# Mutations in a nanobody directed at a colicin immunity protein

The target is a colicin immunity protein from the Brucella/Ochrobactrum group.

Target sequence: MRLTRTAAISVCRLATDRGLQVLRVEGGICHSPGFEARVDSIWDSKYGEIDDCSIVDNNQSAESFIKGEELYIDSYILTVSNAPL

Starting nanobody sequence: QVQLQESGGGLVQPGGSLRLSCAASGDVDDINMVGWYRQSPGKQRELVATIIRRVGGDHVYSVKGRFTISRENAKNAWYLQMNSLKPEDTGVYYCHAKDYWGVASWGQGTQVTVSS

Modelled complex:
Amino acid sequence: MRLTRTAAISVCRLATDRGLQVLRVEGGICHSPGFEARVDSIWDSKYGEIDDCSIVDNNQSAESFIKGEELYIDSYILTVSNAPL
Amino acid sequence: QVQLQESGGGLVQPGGSLRLSCAASGDVDDINMVGWYRQSPGKQRELVATIIRRVGGDHVYSVKGRFTISRENAKNAWYLQMNSLKPEDTGVYYCHAKDYWGVASWGQGTQVTVSS
């Protein structure tokens, strides 16, 4: 699922509200048609799968990473954990 | 914030090899990724290789198969191994880092000249 920059930021915040960990952010350029993945616009969580004690800090860093990317990086794929049970 | 210092550039003949080094200081534990970029005269800076810190092992991506990025086990240095160099590889090579908060840092650049 490819998200706009604004939608990706919103997902980071929603993930926090739901106790979910953002695991990976992949930035790229949306062409019409196609998606150009940018390997210099990738963020991985520095935690493995974690409990909820670091989720806020983790997801805020993912959000901050997206905000810091150049504007031409306009399409994002986020990998988010599922809440156990 | 991190500071980056490149070294290892110089003059080399076509077909030769160079190893560039990038030493990091400051908040080095916060580094998410390191990349090497190059800029030839009159051209835009372009990505050459990147290494992304991941749980279970770093992910390495190289644009050219002749170039390999690696990380030193002591975790404060990164290398770009450049083999089978061609005159078109001439340019200024920059070390770049992003931390987990998206804060970017650039080194000063090191000149690589490939000429007969």
């Amino acid at each position: 699922m490819r998200l706009t920059r604004t939608a990706a930021i919103s997902v980071c915040r929603l993930a926090t509200d739901r106790g979910l960990q953002v695991l990976r952010v992949e930035g790229g350029i949306c062409h019409s048609p196609g998606f150009e993945a940018r390997v210099d616009s990738i963020w991985d969580s520095k935690y493995g799968e974690i409990d909820d004690c670091s989720i806020v800090d983790n997801n805020q860093s993912a959000e901050s990473f997206i905000k810091g990317e150049e504007l031409y990086i306009d399409s994002y794929i986020l990998t988010v954990s599922n809440a156990p049970l | 914030q991190v500071q980056l210092q490149e070294s290892g550039g110089g003059l080399v003949q076509p077909g030769g090899s160079l190893r560039l080094s990038c030493a990091a200081s400051g908040d080095v534990d916060d580094i998410n990724m390191v990349g090497w970029y190059r800029q030839s005269p009159g051209k835009q800076r372009e990505l050459v290789a990147t290494i992304i810190r991941r749980v279970g092992g770093d992910h390495v991506y190289s644009v050219k198969g002749r170039f390999t990025i690696s990380r030193e086990n002591a975790k404060n240095a990164w290398y770009l191994q450049m083999n089978s160099l061609k005159p078109e590889d001439t340019g200024v090579y920059y070390c770049h880092a992003k931390d987990y908060w998206g804060v970017a840092s650039w080194g000063q650049g090191t000149q690589v000249t490939v000429s007969s």

All structures, and the binding effects judged from their interfaces, are computed predictions rather than measurements.

(1) For binding to the target, lysine in place of the binder's Arg54, in CDR2, is predicted to be neutral. Both side chains lie against target Asp44, form a salt bridge with it and sit near the like charge of target Arg24. The starting design remains the running best.

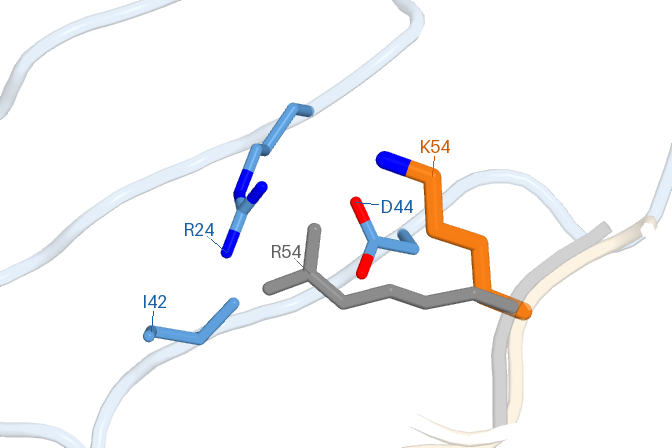
Lysine (orange) in place of Arg54 (gray), with target Arg24, Ile42 and Asp44 (blue). Only one of the repeated predictions is pictured each time, with dashes for its possible hydrogen bonds; only those that persist from model to model count as bonds in the text.

(2) Next to the running best, the mutant with lysine in place of Asn32, in CDR1, is predicted to bind worse. Lysine still rests on target Trp43 but lacks asparagine's hydrogen bond to the backbone of target Ile42, and binder Val55 loses contact with target Gly48. A long, positive side chain may suit this spot poorly.

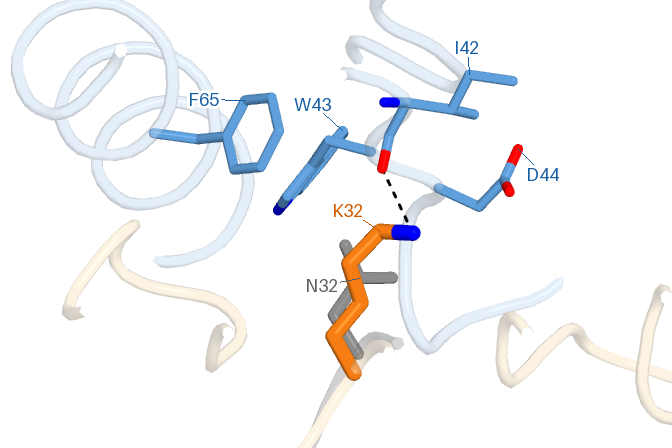
Lysine in place of Asn32, with target Ile42, Trp43 and Asp44.

(3) With glutamine in place of Asn32, computed binding is better than that of the running best. Glutamine also gives up the hydrogen bond and only grazes target Ile42, Trp43 and Asp44, while binder Tyr100 stops packing against Trp43. The contacts do not explain the gain. This mutant becomes the running best.

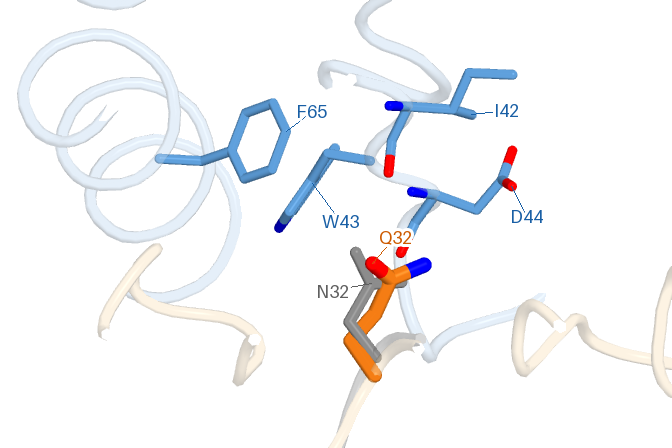
Glutamine in place of Asn32, with target Ile42, Trp43 and Asp44.

(4) With leucine in place of Arg53 in CDR2 and serine in place of Tyr100 in CDR3, the binder's hold is expected to loosen greatly. Position 53 loses only a faint contact with target Asp44. Serine keeps the main-chain hydrogen bond to target Trp43 but not the ring's packing against target Lys46. That loss is a plausible cause, though neither mutation is tested alone.

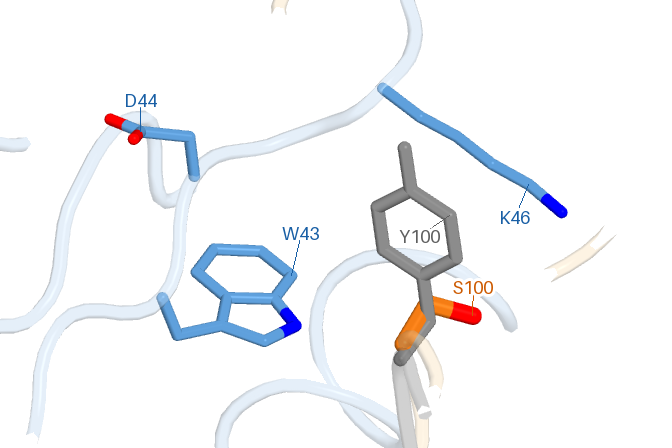
Serine in place of Tyr100, with target Trp43, Asp44 and Lys46.

(5) Asparagine in place of Ile52 together with proline in place of Val55, both in CDR2, is predicted to benefit binding. Position 52 trades nonpolar contact with target Ile42 for a hydrogen bond to its backbone. Proline keeps valine's contact with target Gly48 but not Tyr47, and binder Thr50 shifts from target Val39 to Asp40. Satisfying a backbone polar group may help, as may a stiffer loop. Both mutations join Gln32 in the running best.

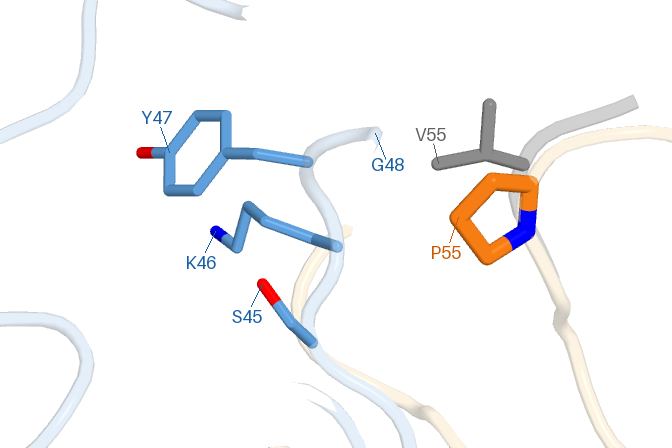
Proline in place of Val55, with target Lys46, Tyr47 and Gly48.

(6) The mutant with tryptophan in place of Tyr100 and aspartate in place of Gly102, both in CDR3, is predicted to bind far worse than the running best. It cannot be placed reliably on the target, so its contacts are unknown. Glycine lies just within reach of target Ser64, Phe65 and Gly68, and added bulk or charge beside that helix may disrupt the fit.

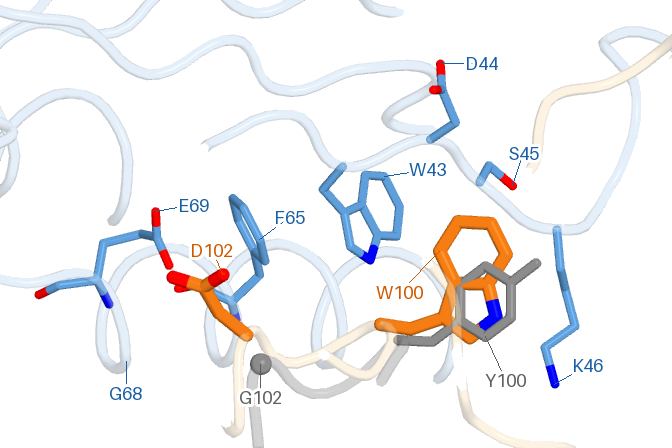
Tryptophan in place of Tyr100 and aspartate in place of Gly102, overlaid on the earlier pose, with target Trp43, Lys46, Phe65 and Glu69.

(7) With glutamine in place of Tyr100 and histidine in place of Trp101, modelled binding is far worse than that of the running best. Glutamine preserves tyrosine's contacts and adds packing against target Trp43. Tryptophan covers target Gln60, Ser61 and Ser64 and bonds to Ser64 through its main chain, whereas histidine merely brushes this helix. The smaller ring seems the likelier cause.

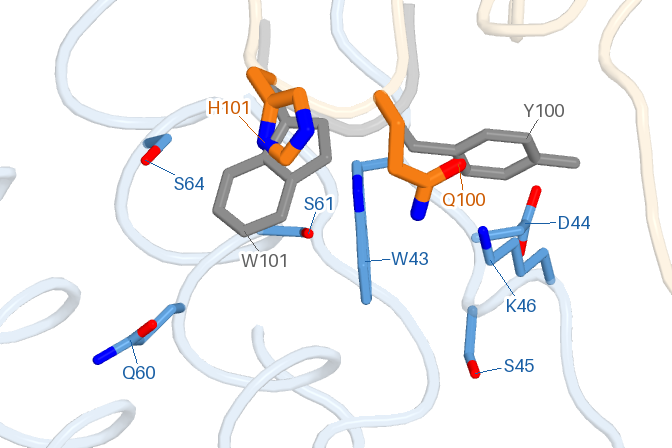
Glutamine in place of Tyr100 and histidine in place of Trp101, with target Trp43, Lys46, Ser61 and Ser64.

(8) Provided histidine stands in place of both Met33 in CDR1 and Trp101, the binder's hold is expected to loosen. Position 33 leaves target Asp40 and bonds to the backbone of target Ile42, while binder Asn52 loses its own bond there. His101 hydrogen-bonds to target Ser61 and Ser64 but lacks tryptophan's packing. Polar contacts apparently do not repay the lost nonpolar surface.

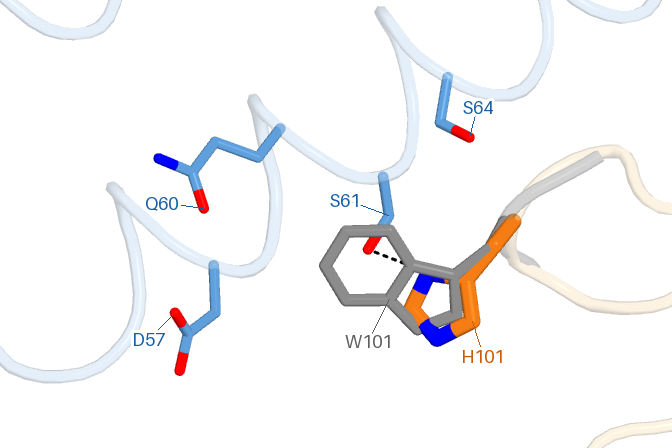
Histidine in place of Trp101, with target Gln60, Ser61 and Ser64.

(9) For binding to the target, leucine in place of Arg54 with phenylalanine in place of Tyr100 is predicted to be strongly detrimental. Leucine still meets target Asp44, and phenylalanine retains tyrosine's contacts while adding packing against target Trp43, Ser45, Tyr47 and Ser61. The contacts alone do not explain the drop, which may reflect the missing positive charge or hydroxyl.

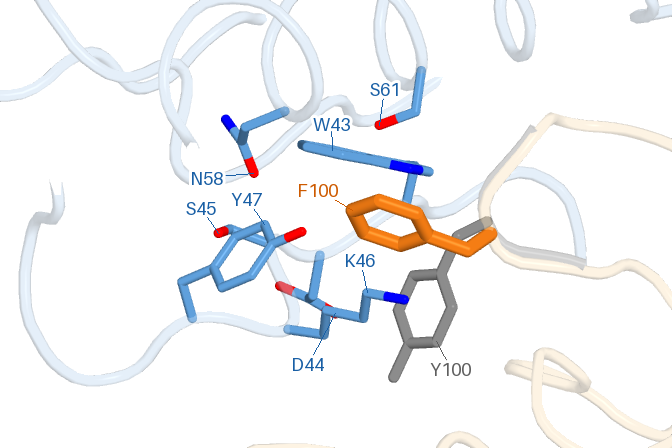
Phenylalanine in place of Tyr100, with target Trp43, Ser45, Lys46, Tyr47 and Ser61.

(10) Next to the running best, the mutant with glutamine in place of both Arg53 and Arg54 is predicted to bind worse. Gln53 has no lasting contact, and Gln54 hydrogen-bonds to target Asp44 where arginine packs against it. Binder Asn52 also loses its bond to target Ile42. Neutral amides may complement the acidic Asp44 less well than positive side chains do.

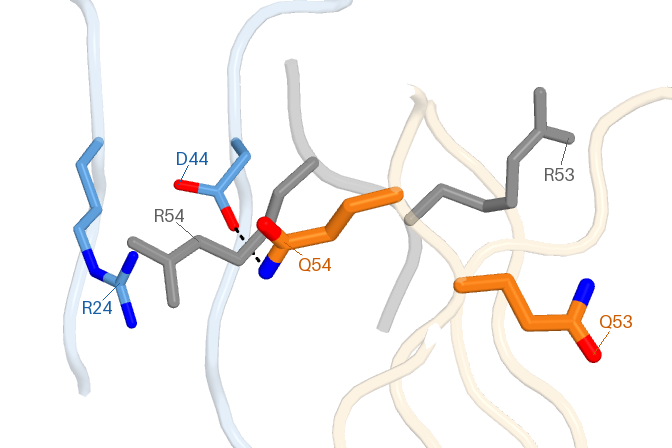
Glutamine in place of Arg53 and Arg54, with target Arg24 and Asp44.

(11) With leucine in place of Pro55, computed binding is on par with that of the running best. Contact moves from target Gly48 to Lys46 and Tyr47 in the same loop. This surface seems to accept either nonpolar residue, suggesting that proline's rigidity is not essential. Proline is retained.

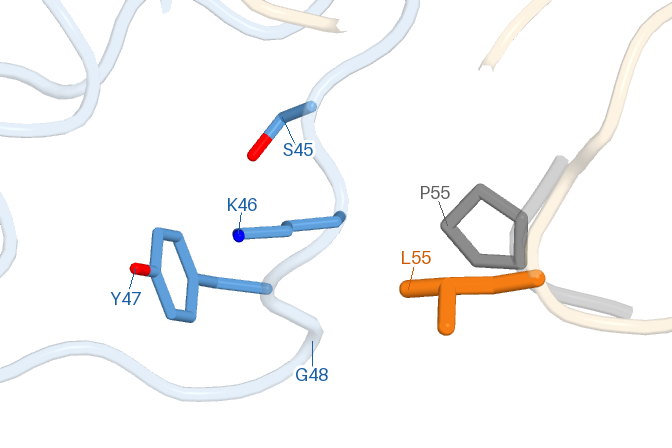
Leucine in place of Pro55, with target Lys46, Tyr47 and Gly48.

(12) With phenylalanine in place of Lys98, in CDR3, the binder's hold is expected to loosen sharply. Lysine forms a salt bridge with target Glu69 and a hydrogen bond to the backbone of target Asp40. The mutant has no dependable bound arrangement, probably because a phenyl ring can supply neither interaction.

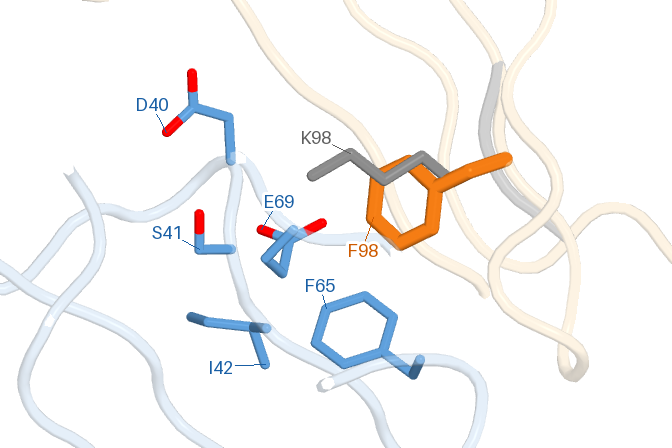
Phenylalanine in place of Lys98, overlaid on the earlier pose, with target Asp40, Phe65 and Glu69.

(13) Aspartate in place of both Arg53 and Arg54 is predicted to be highly detrimental to binding. Asp53 finds no regular partner, and Asp54 replaces arginine's packing with a negative charge close to target Asp44. Repulsion would explain why this pair fares worse than the two glutamines.

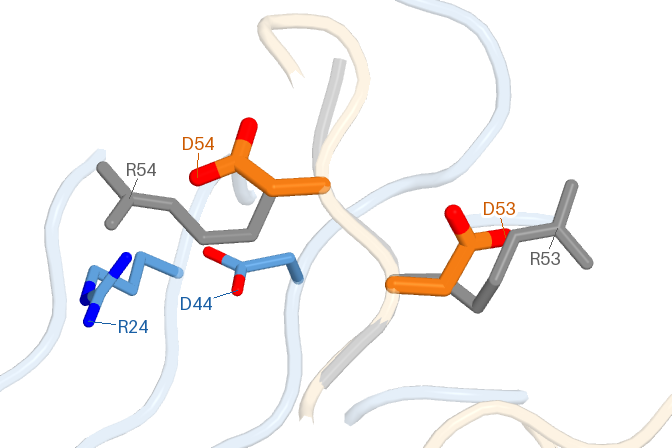
Aspartate in place of Arg53 and Arg54, with target Arg24 and Asp44.

(14) The mutant with valine in place of Gly102 is predicted to bind far worse than the running best. Valine presses on target Ser64 and Phe65, which glycine only skims, but hydrogen bonds disappear between binder Trp101 and target Ser64 and between binder Asn52 and target Ile42. The branched side chain probably acts as a wedge or alters the loop's shape.

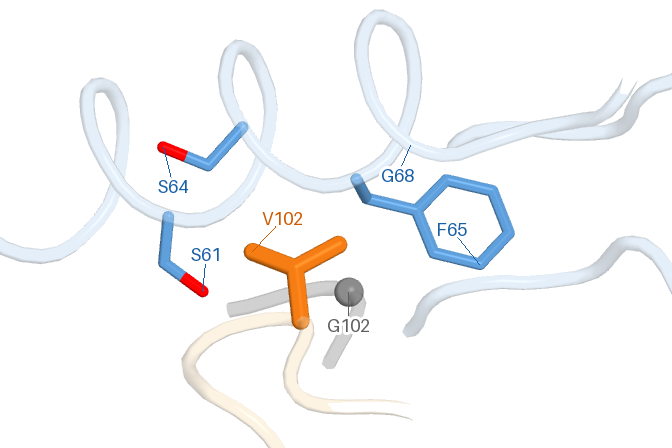
Valine in place of Gly102, with target Ser64, Phe65 and Gly68.

(15) With glutamate in place of Gln32 and glutamine in place of Tyr100, modelled binding is far worse than that of the running best. The complex is too uncertain for contacts to be assigned. Gln32 lies near target Asp44, which could repel a glutamate, and removing the aromatic ring beside target Lys46 may add to the cost.

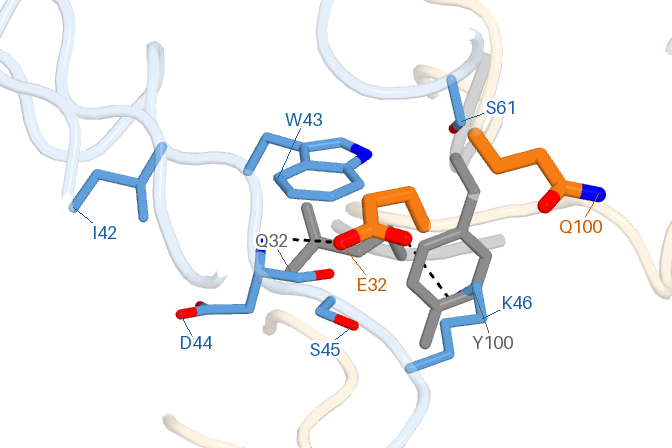
Glutamate in place of Gln32 and glutamine in place of Tyr100, with target Trp43, Asp44 and Lys46.

(16) Given asparagine in place of Lys98 and phenylalanine in place of Trp101, the binder's hold is expected to loosen greatly. Asparagine rests on target Phe65, without lysine's links to target Asp40 and Glu69. Phenylalanine makes only glancing contact with the helix that tryptophan covers. Binder Asn52 and Arg54 also lose contacts, so the disturbance appears to reach CDR2.

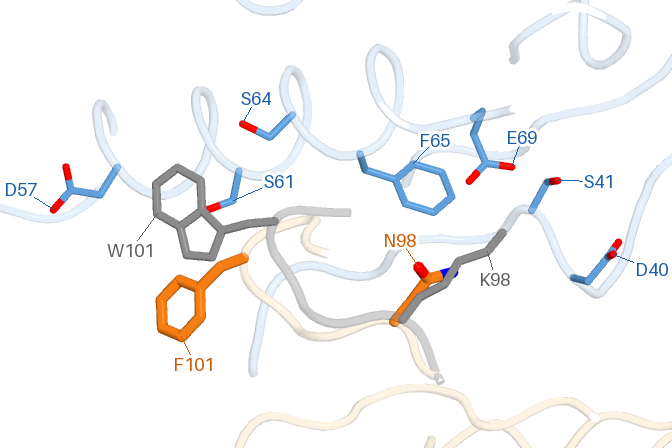
Asparagine in place of Lys98 and phenylalanine in place of Trp101, with target Asp40, Ser64, Phe65 and Glu69.

(17) For binding to the target, glycine in place of Asp30 in CDR1 with histidine in place of Asn52 is predicted to be neutral. Glycine forfeits a salt bridge to target Lys46. Histidine keeps the bond to the backbone of target Ile42 and adds packing there, while binder Gln32 engages target Trp43 and Asp44. Gains may offset the loss, or the bridge may matter little. The running best is unchanged.

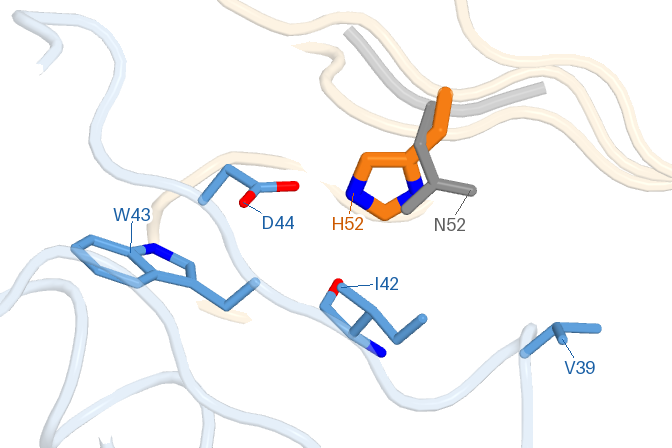
Histidine in place of Asn52, with target Val39, Ile42 and Asp44.

(18) Next to the running best, the mutant with asparagine in place of Gln32 and isoleucine in place of Asn52 is predicted to bind worse. Asn32 regains its bond to the backbone of target Ile42, while Ile52 only packs against target Ile42 and Asp44. Pro55 is the sole remaining difference from the start, so it cannot supply the whole improvement by itself.

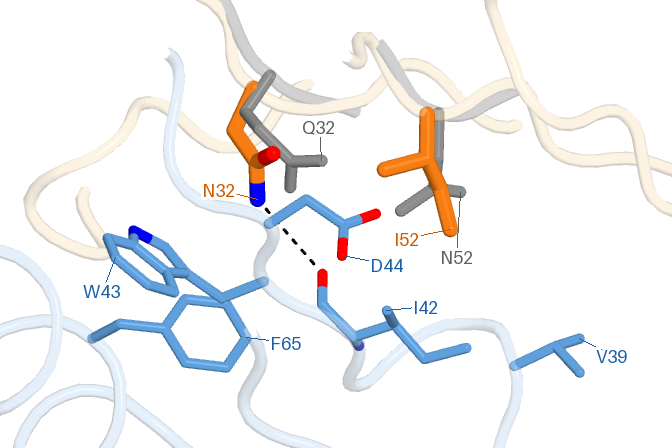
Asparagine in place of Gln32 and isoleucine in place of Asn52, with target Ile42, Trp43 and Asp44.

The best design overall is mutant 5, which carries Gln32, Asn52 and Pro55. Its interface is modelled with confidence, and it is predicted to bind far better than the starting nanobody.

Final sequence: QVQLQESGGGLVQPGGSLRLSCAASGDVDDIQMVGWYRQSPGKQRELVATINRRPGGDHVYSVKGRFTISRENAKNAWYLQMNSLKPEDTGVYYCHAKDYWGVASWGQGTQVTVSS

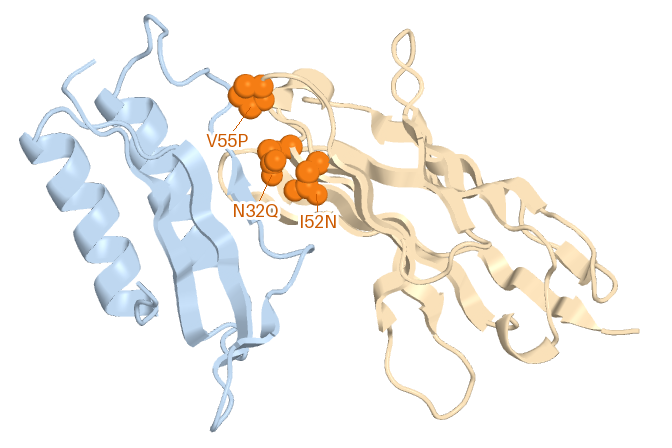
The final complex, with the target pale blue, the binder pale orange and the side chains that differ from the start as orange spheres.

The predictions favor a binder that grips the target's Asp40 to Lys46 segment and the neighboring helix through CDR3. They prefer lysine at binder position 98 to link target Asp40 and Glu69, and glycine at 102 beside the helix. Tyrosine at 100 and a broad tryptophan ring at 101 also appear important, although that evidence comes only from paired mutations. Binder Met33, Tyr37, Leu47 and Thr50 surround target Asp40, and binder Tyr61 covers target Val39, but their individual contributions are untested.

Elsewhere in the binder, the predictions favor glutamine at 32, a side chain at 52 that can hydrogen-bond to the target backbone, and positive charge at 53 and 54 near target Asp44. Position 54 accepts arginine or lysine, and 55 proline or leucine. They disfavor lysine at 32, acidic residues near target Asp44, loss of the charge at 98, smaller rings at 101 and bulk at 102, even where such a mutation brings new contacts.